# Notebook: reworking an antibody Fv against a Microvirus nonstructural protein

The target was a nonstructural protein from Microvirus sp.; the chain used may be only one domain of it.

Target sequence: MKKLYAIIDTASTLIIGGVHVFAHDAAAIRFFGDLVGDPQTMMGRHPNDHNLLALASLDEETGELLTDGCPSVVVTGAALKASQQQAQEQAERSNG

The binder was an antibody Fv, a paired VH and VL. Each chain is numbered sequentially from its own first residue.

Starting design: VH: DVHLQESGPGLVKPSQSLSLTCYVTGYSITSNSIWTWIRQFPGNKLEWMGYIAYKGITRYNPSLKNRISITRDTSKNQFFLKLNSVTAEDTASYYCAAFPFDIPDLLVYWGQGTTLTVSS VL: QIVLTQSPAIMSASPGEKVTLTCSASSTDVDLVVYWYQQKPGSSPKLWIYSTSILASGVPARFSGSGSGTSYSLTISSLEAEDGASYFCHQKHNFRWTFGGGTKLEIK

Computed backbone of the complex, before any changes:
């Protein structure tokens, strides 16, 4: 079973970029987190304007797409950025 | 602002069915959410029973799938649990909970729980 | 299904101590996304940590979550008296939700 993900621009309510396929939410969160943590990306410059969505699950044996009726927010860019900043601050205090 | 409250009979005889209602206020059950039943046994163990999602899609714990039914009445903003053929093993506190799709997991809402005892 | 195991079932610690609660998953081919709930007696569970490491709103910064593969943890960097509660881990992989058996954290 794989899952399909996308990044949504919350201001426009439109999906930006492509659909991403990962085996699990953890991989998708890591992918999105790398974008949120990169100041050269739109997600890194505007984390409050971007969320990670899970669109559907793909049954790889049958090709069936399975949903709970609509996409769900896996994590917001704002929350993920705040978590990264807190982890950075904790690491700096431990070294200081 | 969002509130969930369970209601049910408190006591059910073995082999009968239990029926619980979750009353939802401050949020529409037609909104993008997962409307969930979870129970907590004596000894504190939690078990996911199942949910009814946006547009009425249901998913059940396979251990209960032959006995469980989750339904909703959108006009009353309520959803329901029915569990057939109960035994003493079904004695637990029953919670309803909402997992909104369009809001971060920060806004998961639980009811207060209601205790249901299966006894002769 | 993925079985979550929390040991020990009961843990005691004093204020100011660092406490780590563990959650072990049955074998899986992928990392899980783990959720943590705090429950005080007479109350329903409250979401405490989601997406393995993100604190829920209002959760004190002394809490953290981490893990990958089959090993996940919730850490309290400096225990406070108000942290006494039961803590449950939870996962939602493949439309089948499971909870750990919980760890009751008692304050000495």
């Amino acid at each position: 079973m794989k899952k399909l993900y996308a990044i949504i621009d919350t201001a426009s309510t439109l999906i930006i970029g492509g659909v991403h396929v990962f085996a699990h939410d953890a991989a998708a969160i890591r992918f999105f987190g790398d974008l949120v943590g990169d100041p050269q990306t739109m997600m890194g410059r505007h984390p409050n304007d971007h969320n990670l969505l899970a669109l559907a699950s793909l049954d790889e044996e049958t090709g069936e797409l399975l949903t709970d009726g609509c996409p769900s927010v896996v994590v917001t860019g704002a929350a993920l950025k705040a978590s990264q900043q807190q982890a950075q601050e904790q690491a700096e205090r431990s070294n200081g | 602002d969002v509130h969930l409250q369970e209601s049910g009979p408190g006591l059910v005889k073995p082999s009968q069915s239990l029926s619980l209602t979750c009353y939802v206020t401050g949020y529409s059950i037609t909104s993008n959410s997962i409307w969930t039943w979870i129970r907590q046994f004596p000894g504190n163990k939690l078990e996911w029973m199942g949910y009814i999602a946006y547009k009425g899609i249901t998913r059940y714990n396979p251990s209960l799938k032959n006995r469980i039914s989750i339904t909703r009445d959108t006009s009353k903003n309520q959803f329901f649990l029915k569990l057939n053929s109960v035994t003493a093993e079904d004695t637990a506190s029953y919670y309803c909970a909402a997992f909104p799709f369009d809001i971060p997991d920060l806004l998961v809402y639980w009811g207060q729980g209601t205790t249901l005892t299966v006894s002769s | 299904q993925i079985v979550l195991t929390q040991s020990p079932a009961i843990m005691s610690a004093s204020p100011g101590e660092k406490v780590t609660l563990t959650c072990s998953a049955s074998s899986t081919d992928v990392d899980l996304v783990v959720y943590w709930y705090q429950q005080k007696p007479g109350s329903s569970p409250k979401l405490w940590i989601y997406s393995t490491s993100i604190l829920a709103s209002g959760v004190p910064a002394r809490f953290s979550g981490s893990g990958s593969g089959t090993s996940y943890s919730l850490t309290i960097s400096s225990l406070e008296a108000e942290d006494g509660a039961s803590y449950f881990c939870h996962q939602k992989h493949n439309f089948r939700w499971t909870f750990g058996g919980g760890t009751k954290l008692e304050i000495k």

The site combined a loop, T67 to P71, with the strand that follows it, S72 to T76, and helix residues that included D25, A26, I29, R30, A79, L80 and S83. In the starting design, VH lay mainly over the loop and the start of the strand. Its Y51 and R59 both engaged the target's acidic D68, and F101 sat over C70 and S72. VL covered the helices, with V33 against D25 and A26 and I54 against L80.

The effects described here, like the structures, come from a structure prediction model, not from measurement, and real binding may differ. Each step was compared with the running best, which changed only when a variant was predicted to be better.

## Step 1: VH F101Q + VL I54V

VH F101 touched the target's D68, C70 and S72, and its backbone hydrogen-bonded to the backbone of V73. VL I54 touched L80. With both mutations, predicted binding was essentially unchanged, and the running best stayed the starting design. Q101 kept S72 and the backbone bond but lost D68 and C70, while V54 moved to A79. New contacts elsewhere, including a hydrogen bond from VH N32 to the backbone of P71, may have offset the losses.

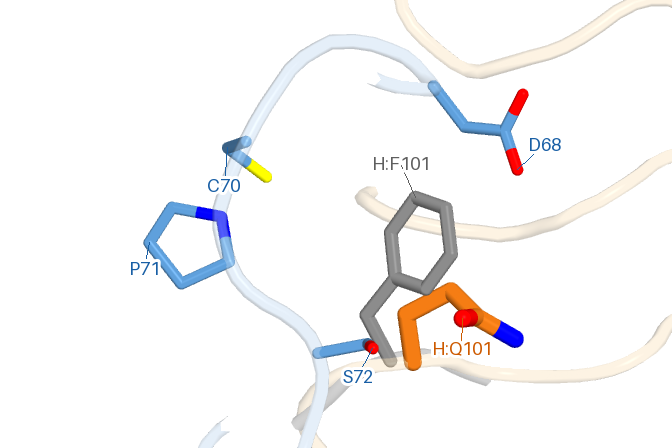
Close-up of VH F101Q beside target residues D68, C70, P71 and S72, with the old side chain gray, the new one orange and the target blue. Throughout, dashed lines are the polar contacts of just the one model drawn; the text goes by what most predictions agree on, which may be fewer bonds.

## Step 2: VH I57F

VH I57 rested against the target's D68. Changing it to phenylalanine sharply reduced predicted binding, so the running best was kept. The model could no longer place the binder on the site with any certainty. As this was a single mutation, the loss belongs to it; the larger, rigid ring probably did not fit where isoleucine had.

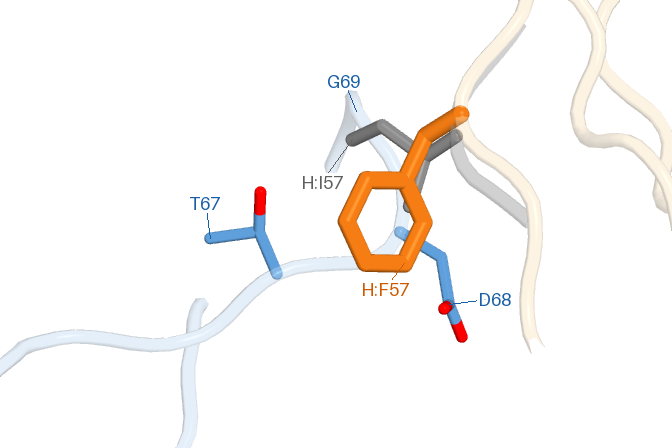
VH I57F laid onto the earlier design's pose, with target residues T67, D68 and G69.

## Step 3: VH P104V + VL I54K + VL N94K

These three residues sat apart: VH P104 on the target's T76, VL I54 on L80 and VL N94 on M1. The triple variant underperformed by a wide margin in silico and was dropped, with no dependable placement left to read contacts from. The two added positive charges may have hurt, particularly the one replacing nonpolar I54, but this step could not separate the three mutations.

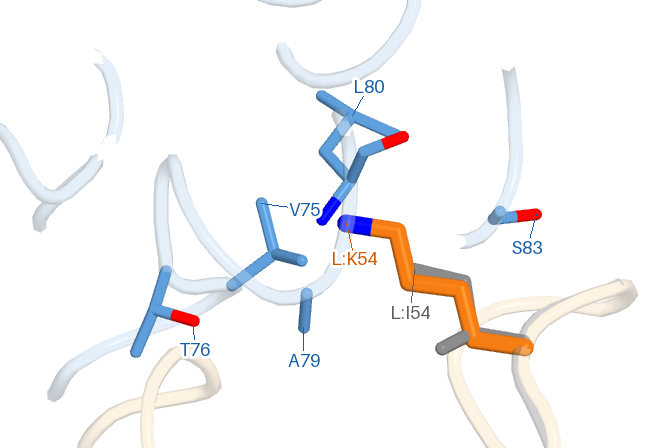
VL I54K laid onto the earlier design's pose, with target residues V75, T76, A79, L80 and S83.

## Step 4: VL S51K

VL S51 made only slight contact with the target's I29 and V74. Lysine in its place caused a large drop in predicted binding, and the running best stood. The predicted complex lost its definition. A small side chain had given way to a long, charged one beside two nonpolar residues, which is a plausible cause.

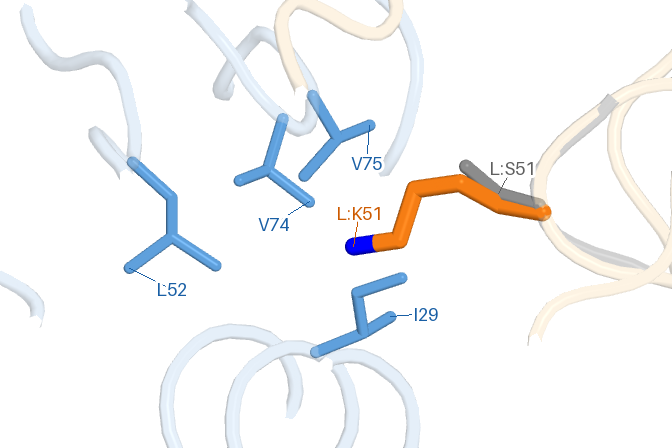
VL S51K laid onto the earlier design's pose, with target residues I29, L52, V74 and V75.

## Step 5: VL L32F + VL I54E

VL L32 just grazed the target's A26, while VL I54 again covered L80. Together the mutations left predicted binding far below that of the running best, which was retained. No reliable interface remained. A negative charge in place of nonpolar I54 was one likely problem, though the pair alone could not show which mutation mattered.

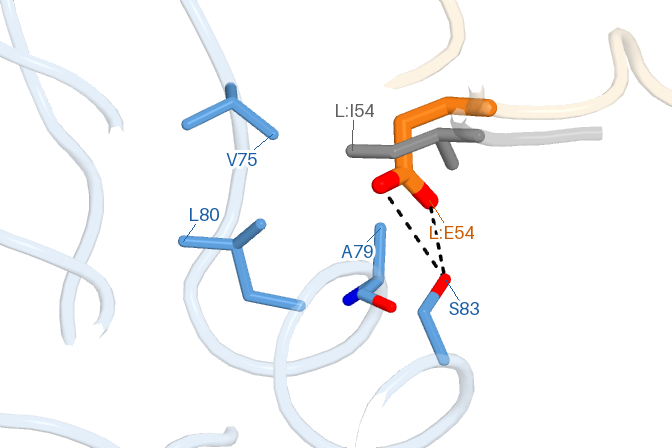
Close-up of VL I54E with target residues V75, A79, L80 and S83.

## Step 6: VH Y51F + VH R59F + VH D102W

VH Y51 touched and hydrogen-bonded to the target's D68. VH R59 formed a salt bridge with D68 and a hydrogen bond to the backbone of T67, and VH D102 lightly met V73. Predicted binding was greatly reduced, and the variant was set aside without a trustworthy pose. Phenylalanine could supply neither the hydroxyl of Y51 nor the charge of R59, so D68 probably lost its polar partners. The share due to D102W is unknown.

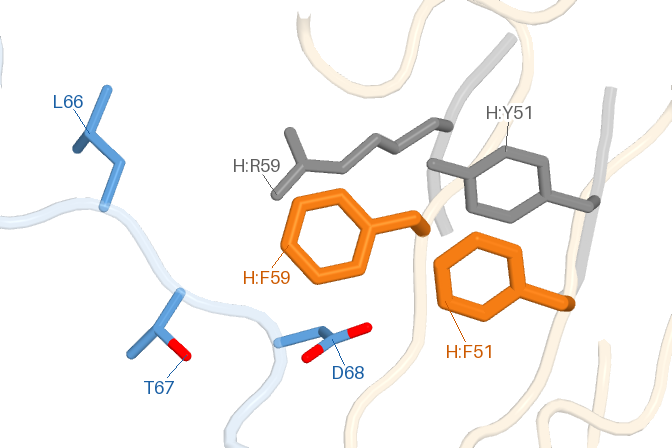
Close-up of VH R59F and VH Y51F with target residues L66, T67 and D68.

## Step 7: VH T30S + VH R59H + VH F101W

VH T30 had no steady contact with the target. R59 held D68 and the backbone of T67, and F101 covered D68, C70 and S72. This combination also fell far short of the running best in silico, and the chains were no longer docked convincingly. Histidine is shorter than arginine and often uncharged, so a weakened grip on D68 is a reasonable guess, but the bulkier W101 could equally have contributed.

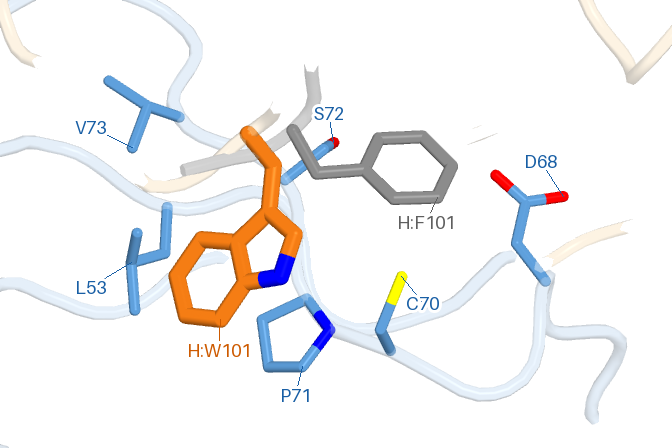
Close-up of VH F101W with target residues L53, D68, C70, P71, S72 and V73.

## Step 8: VL L32F

This mutation, seen earlier beside I54E, was now tried alone on the starting design, where L32 only grazed the target's A26. Predicted binding improved, and the L32F variant became the running best. F32 settled against H24, and VL I54 gained contact with V75. An aromatic ring offers more surface to a histidine than leucine does, which may explain the gain. The result also points to I54E, or its pairing with L32F, as the source of the loss in step 5.

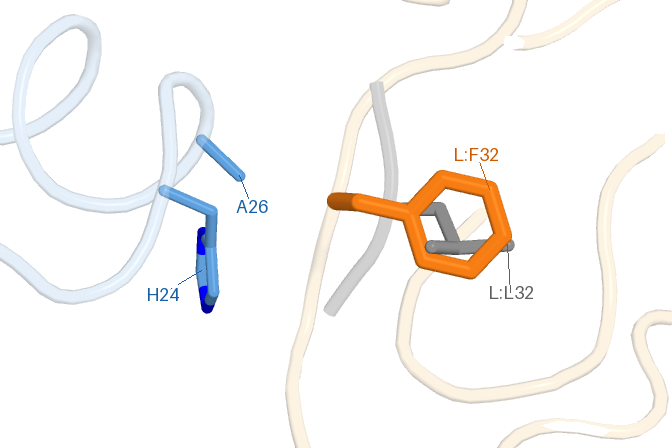
Close-up of VL L32F with target residues H24 and A26.

## Step 9: VH Y54K

VH Y54 lay over the target's G69 and C70. With lysine there, the variant matched the running best in silico, so nothing was carried forward. K54 kept C70 but let go of G69. Lysine's long carbon chain can still cover a neighbor, which may be why the exchange cost so little.

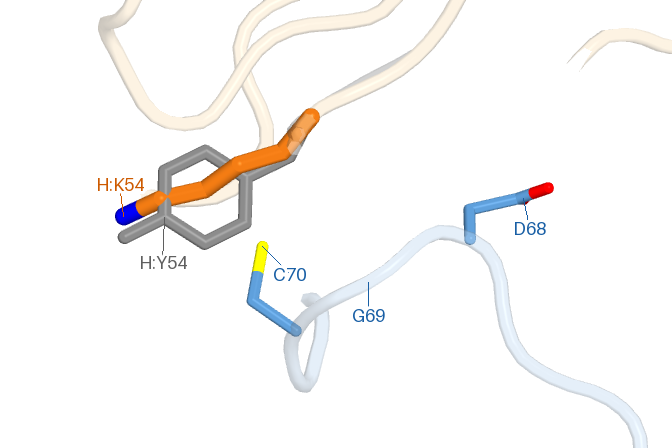
Close-up of VH Y54K with target residues D68, G69 and C70.

## Step 10: VH N32E + VL V33N

VH N32 touched the target's C70, and VL V33 sat against D25 and A26. Predicted binding was far lower with both mutations, and the running best remained in place. Neither new residue had a dependable position. E32 brought a negative charge to a loop that already carries D68, while N33 replaced a nonpolar side chain with a polar one; either could have done the damage.

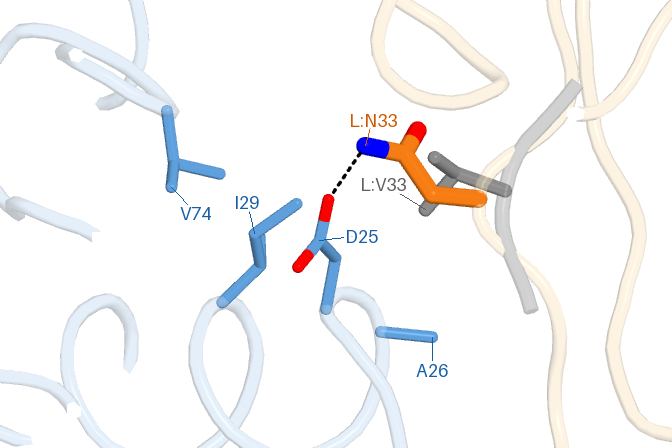
Close-up of VL V33N with target residues D25, A26, I29 and V74.

## Step 11: VH D102K

VH D102 made only light contact with the target's V73. Reversing its charge gave a much worse prediction, and the mutation was not kept. Yet K102 still lightly touched V73, and VL S51 even gained a hydrogen bond to the backbone of V74. The contacts do not explain the loss.

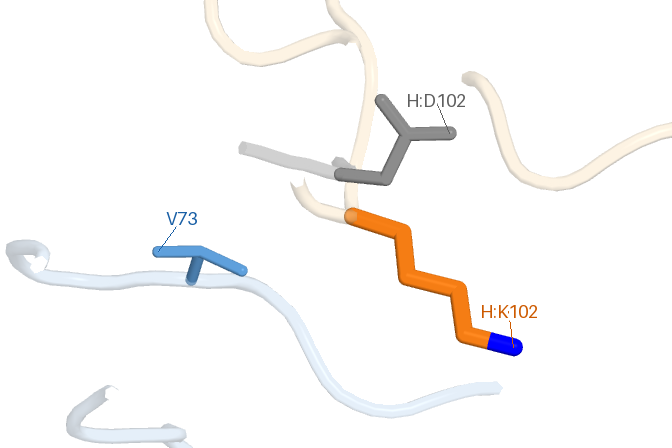
Close-up of VH D102K with target residue V73.

## Step 12: VH Y51D + VL S51A + VL I54K

VH Y51 bonded to the target's D68, VL S51 brushed I29 and V74, and VL I54 now covered V75 and L80. The triple variant was predicted to bind far less well, and the running best was unchanged. The modelled interface dissolved. D51 would have set one negative charge near another, a likely source of repulsion, although K54 may also have contributed.

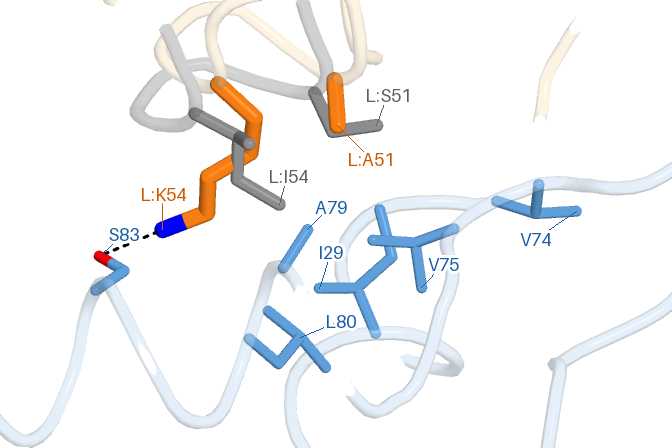
Close-up of VL I54K and VL S51A with target residues I29, V74, V75, A79, L80 and S83.

## Step 13: VL F32E + VL I54D

VL F32, adopted in step 8, rested on the target's H24, and I54 on V75 and L80. Replacing both with acids brought a steep predicted loss, so both original residues stayed. No clear pose survived. Two nonpolar contacts had been exchanged for negative charges, which probably suited V75 and L80 poorly.

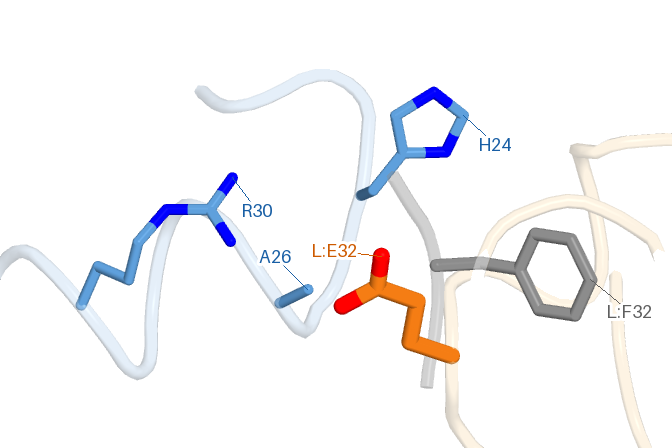
Close-up of VL F32E with target residues H24, A26 and R30.

## Step 14: VH F101L + VL H93R

VH F101 still covered the target's D68, C70 and S72 and held V73 through its backbone, while VL H93 touched H24. The pair outperformed the running best in silico and replaced it. L101 kept C70, S72 and the backbone bond but gave up D68, which VH I34 now reached. R93 only skimmed A23 and H24. Leucine may have kept the useful nonpolar cover with less bulk, but the two mutations were never separated.

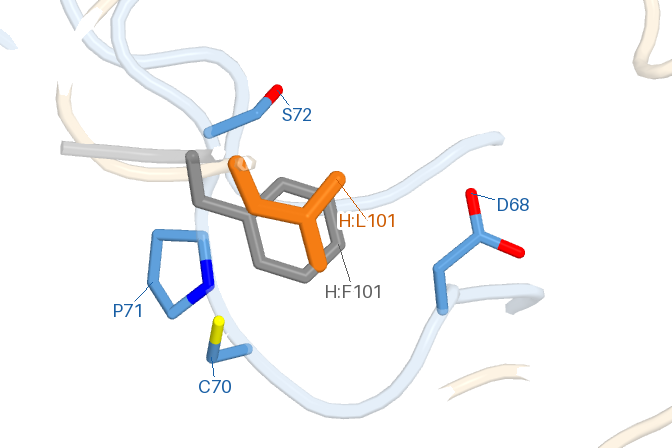
Close-up of VH F101L with target residues D68, C70, P71 and S72.

## Step 15: VH Y51M + VH R59I

Both residues still engaged the target's D68, with R59 also bonded to the backbone of T67. Their replacement greatly weakened predicted binding, and the running best from step 14 was kept. The binder could not be placed reliably. Methionine and isoleucine offer neither a hydroxyl nor a charge, so D68 was probably left without polar partners.

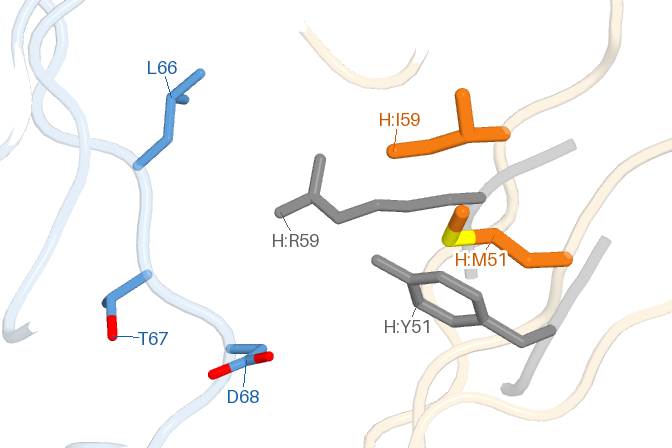
Close-up of VH R59I and VH Y51M with target residues L66, T67 and D68.

## Step 16: VH I34L + VH P104E + VL S53F

VH I34 touched the target's D68, VH P104 touched T76, and VL S53 just met S83. Predicted binding improved with all three mutations, and this variant became the running best. L34 and E104 kept their contacts, F53 spread over I29, L80 and S83, and VH L106 gained V73. The added nonpolar surface of F53 is a plausible contributor, but the mutations were not tested singly.

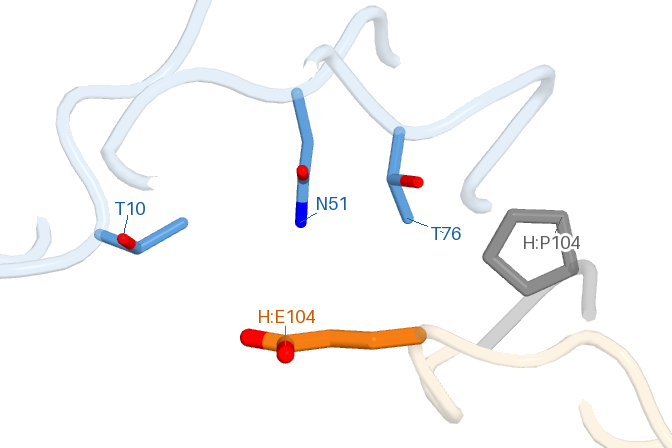
Close-up of VH P104E with the old binder laid onto the new pose and target residues T10, N51 and T76.

## The final design and what this target wants

The variant from step 16 was the overall best, with predicted binding far better than that of the starting design. It carried VL L32F, VH F101L, VL H93R, VH I34L, VH P104E and VL S53F.

Final design: VH: DVHLQESGPGLVKPSQSLSLTCYVTGYSITSNSLWTWIRQFPGNKLEWMGYIAYKGITRYNPSLKNRISITRDTSKNQFFLKLNSVTAEDTASYYCAAFPLDIEDLLVYWGQGTTLTVSS VL: QIVLTQSPAIMSASPGEKVTLTCSASSTDVDFVVYWYQQKPGSSPKLWIYSTFILASGVPARFSGSGSGTSYSLTISSLEAEDGASYFCHQKRNFRWTFGGGTKLEIK

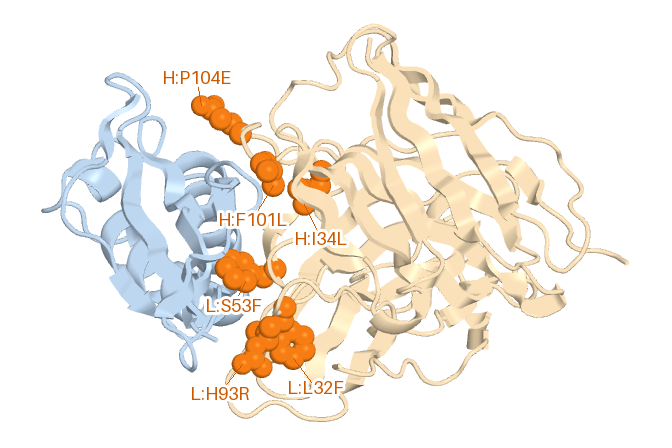
The whole final complex, with the target pale blue, the binder pale orange and the side chains that differ from the start shown as orange spheres.

The predictions favored a polar, positively charged grip on D68. VH Y51 and R59 supplied it, and every variant that replaced either lost heavily, though always alongside other mutations. VH I57 was best left alone, since phenylalanine failed there by itself.

Over C70 and S72, VH 101 worked with leucine, and glutamine was tolerated; tryptophan appeared only in a failed combination. VH Y54 could become lysine at little cost. VH D102 should stay acidic, because lysine alone was harmful for reasons the contacts do not show.

On the VL side, the helices and V75 favored nonpolar side chains. Position 54 accepted valine, while lysine, glutamate and aspartate appeared only in losing combinations, with the evidence clearest against glutamate. Phenylalanine at VL 32 helped by itself, and phenylalanine at VL 53 came with a gain it shared with other mutations. VL S51 had no room for lysine. The main thing to avoid was charge against the nonpolar surface around I29, V74, V75 and L80.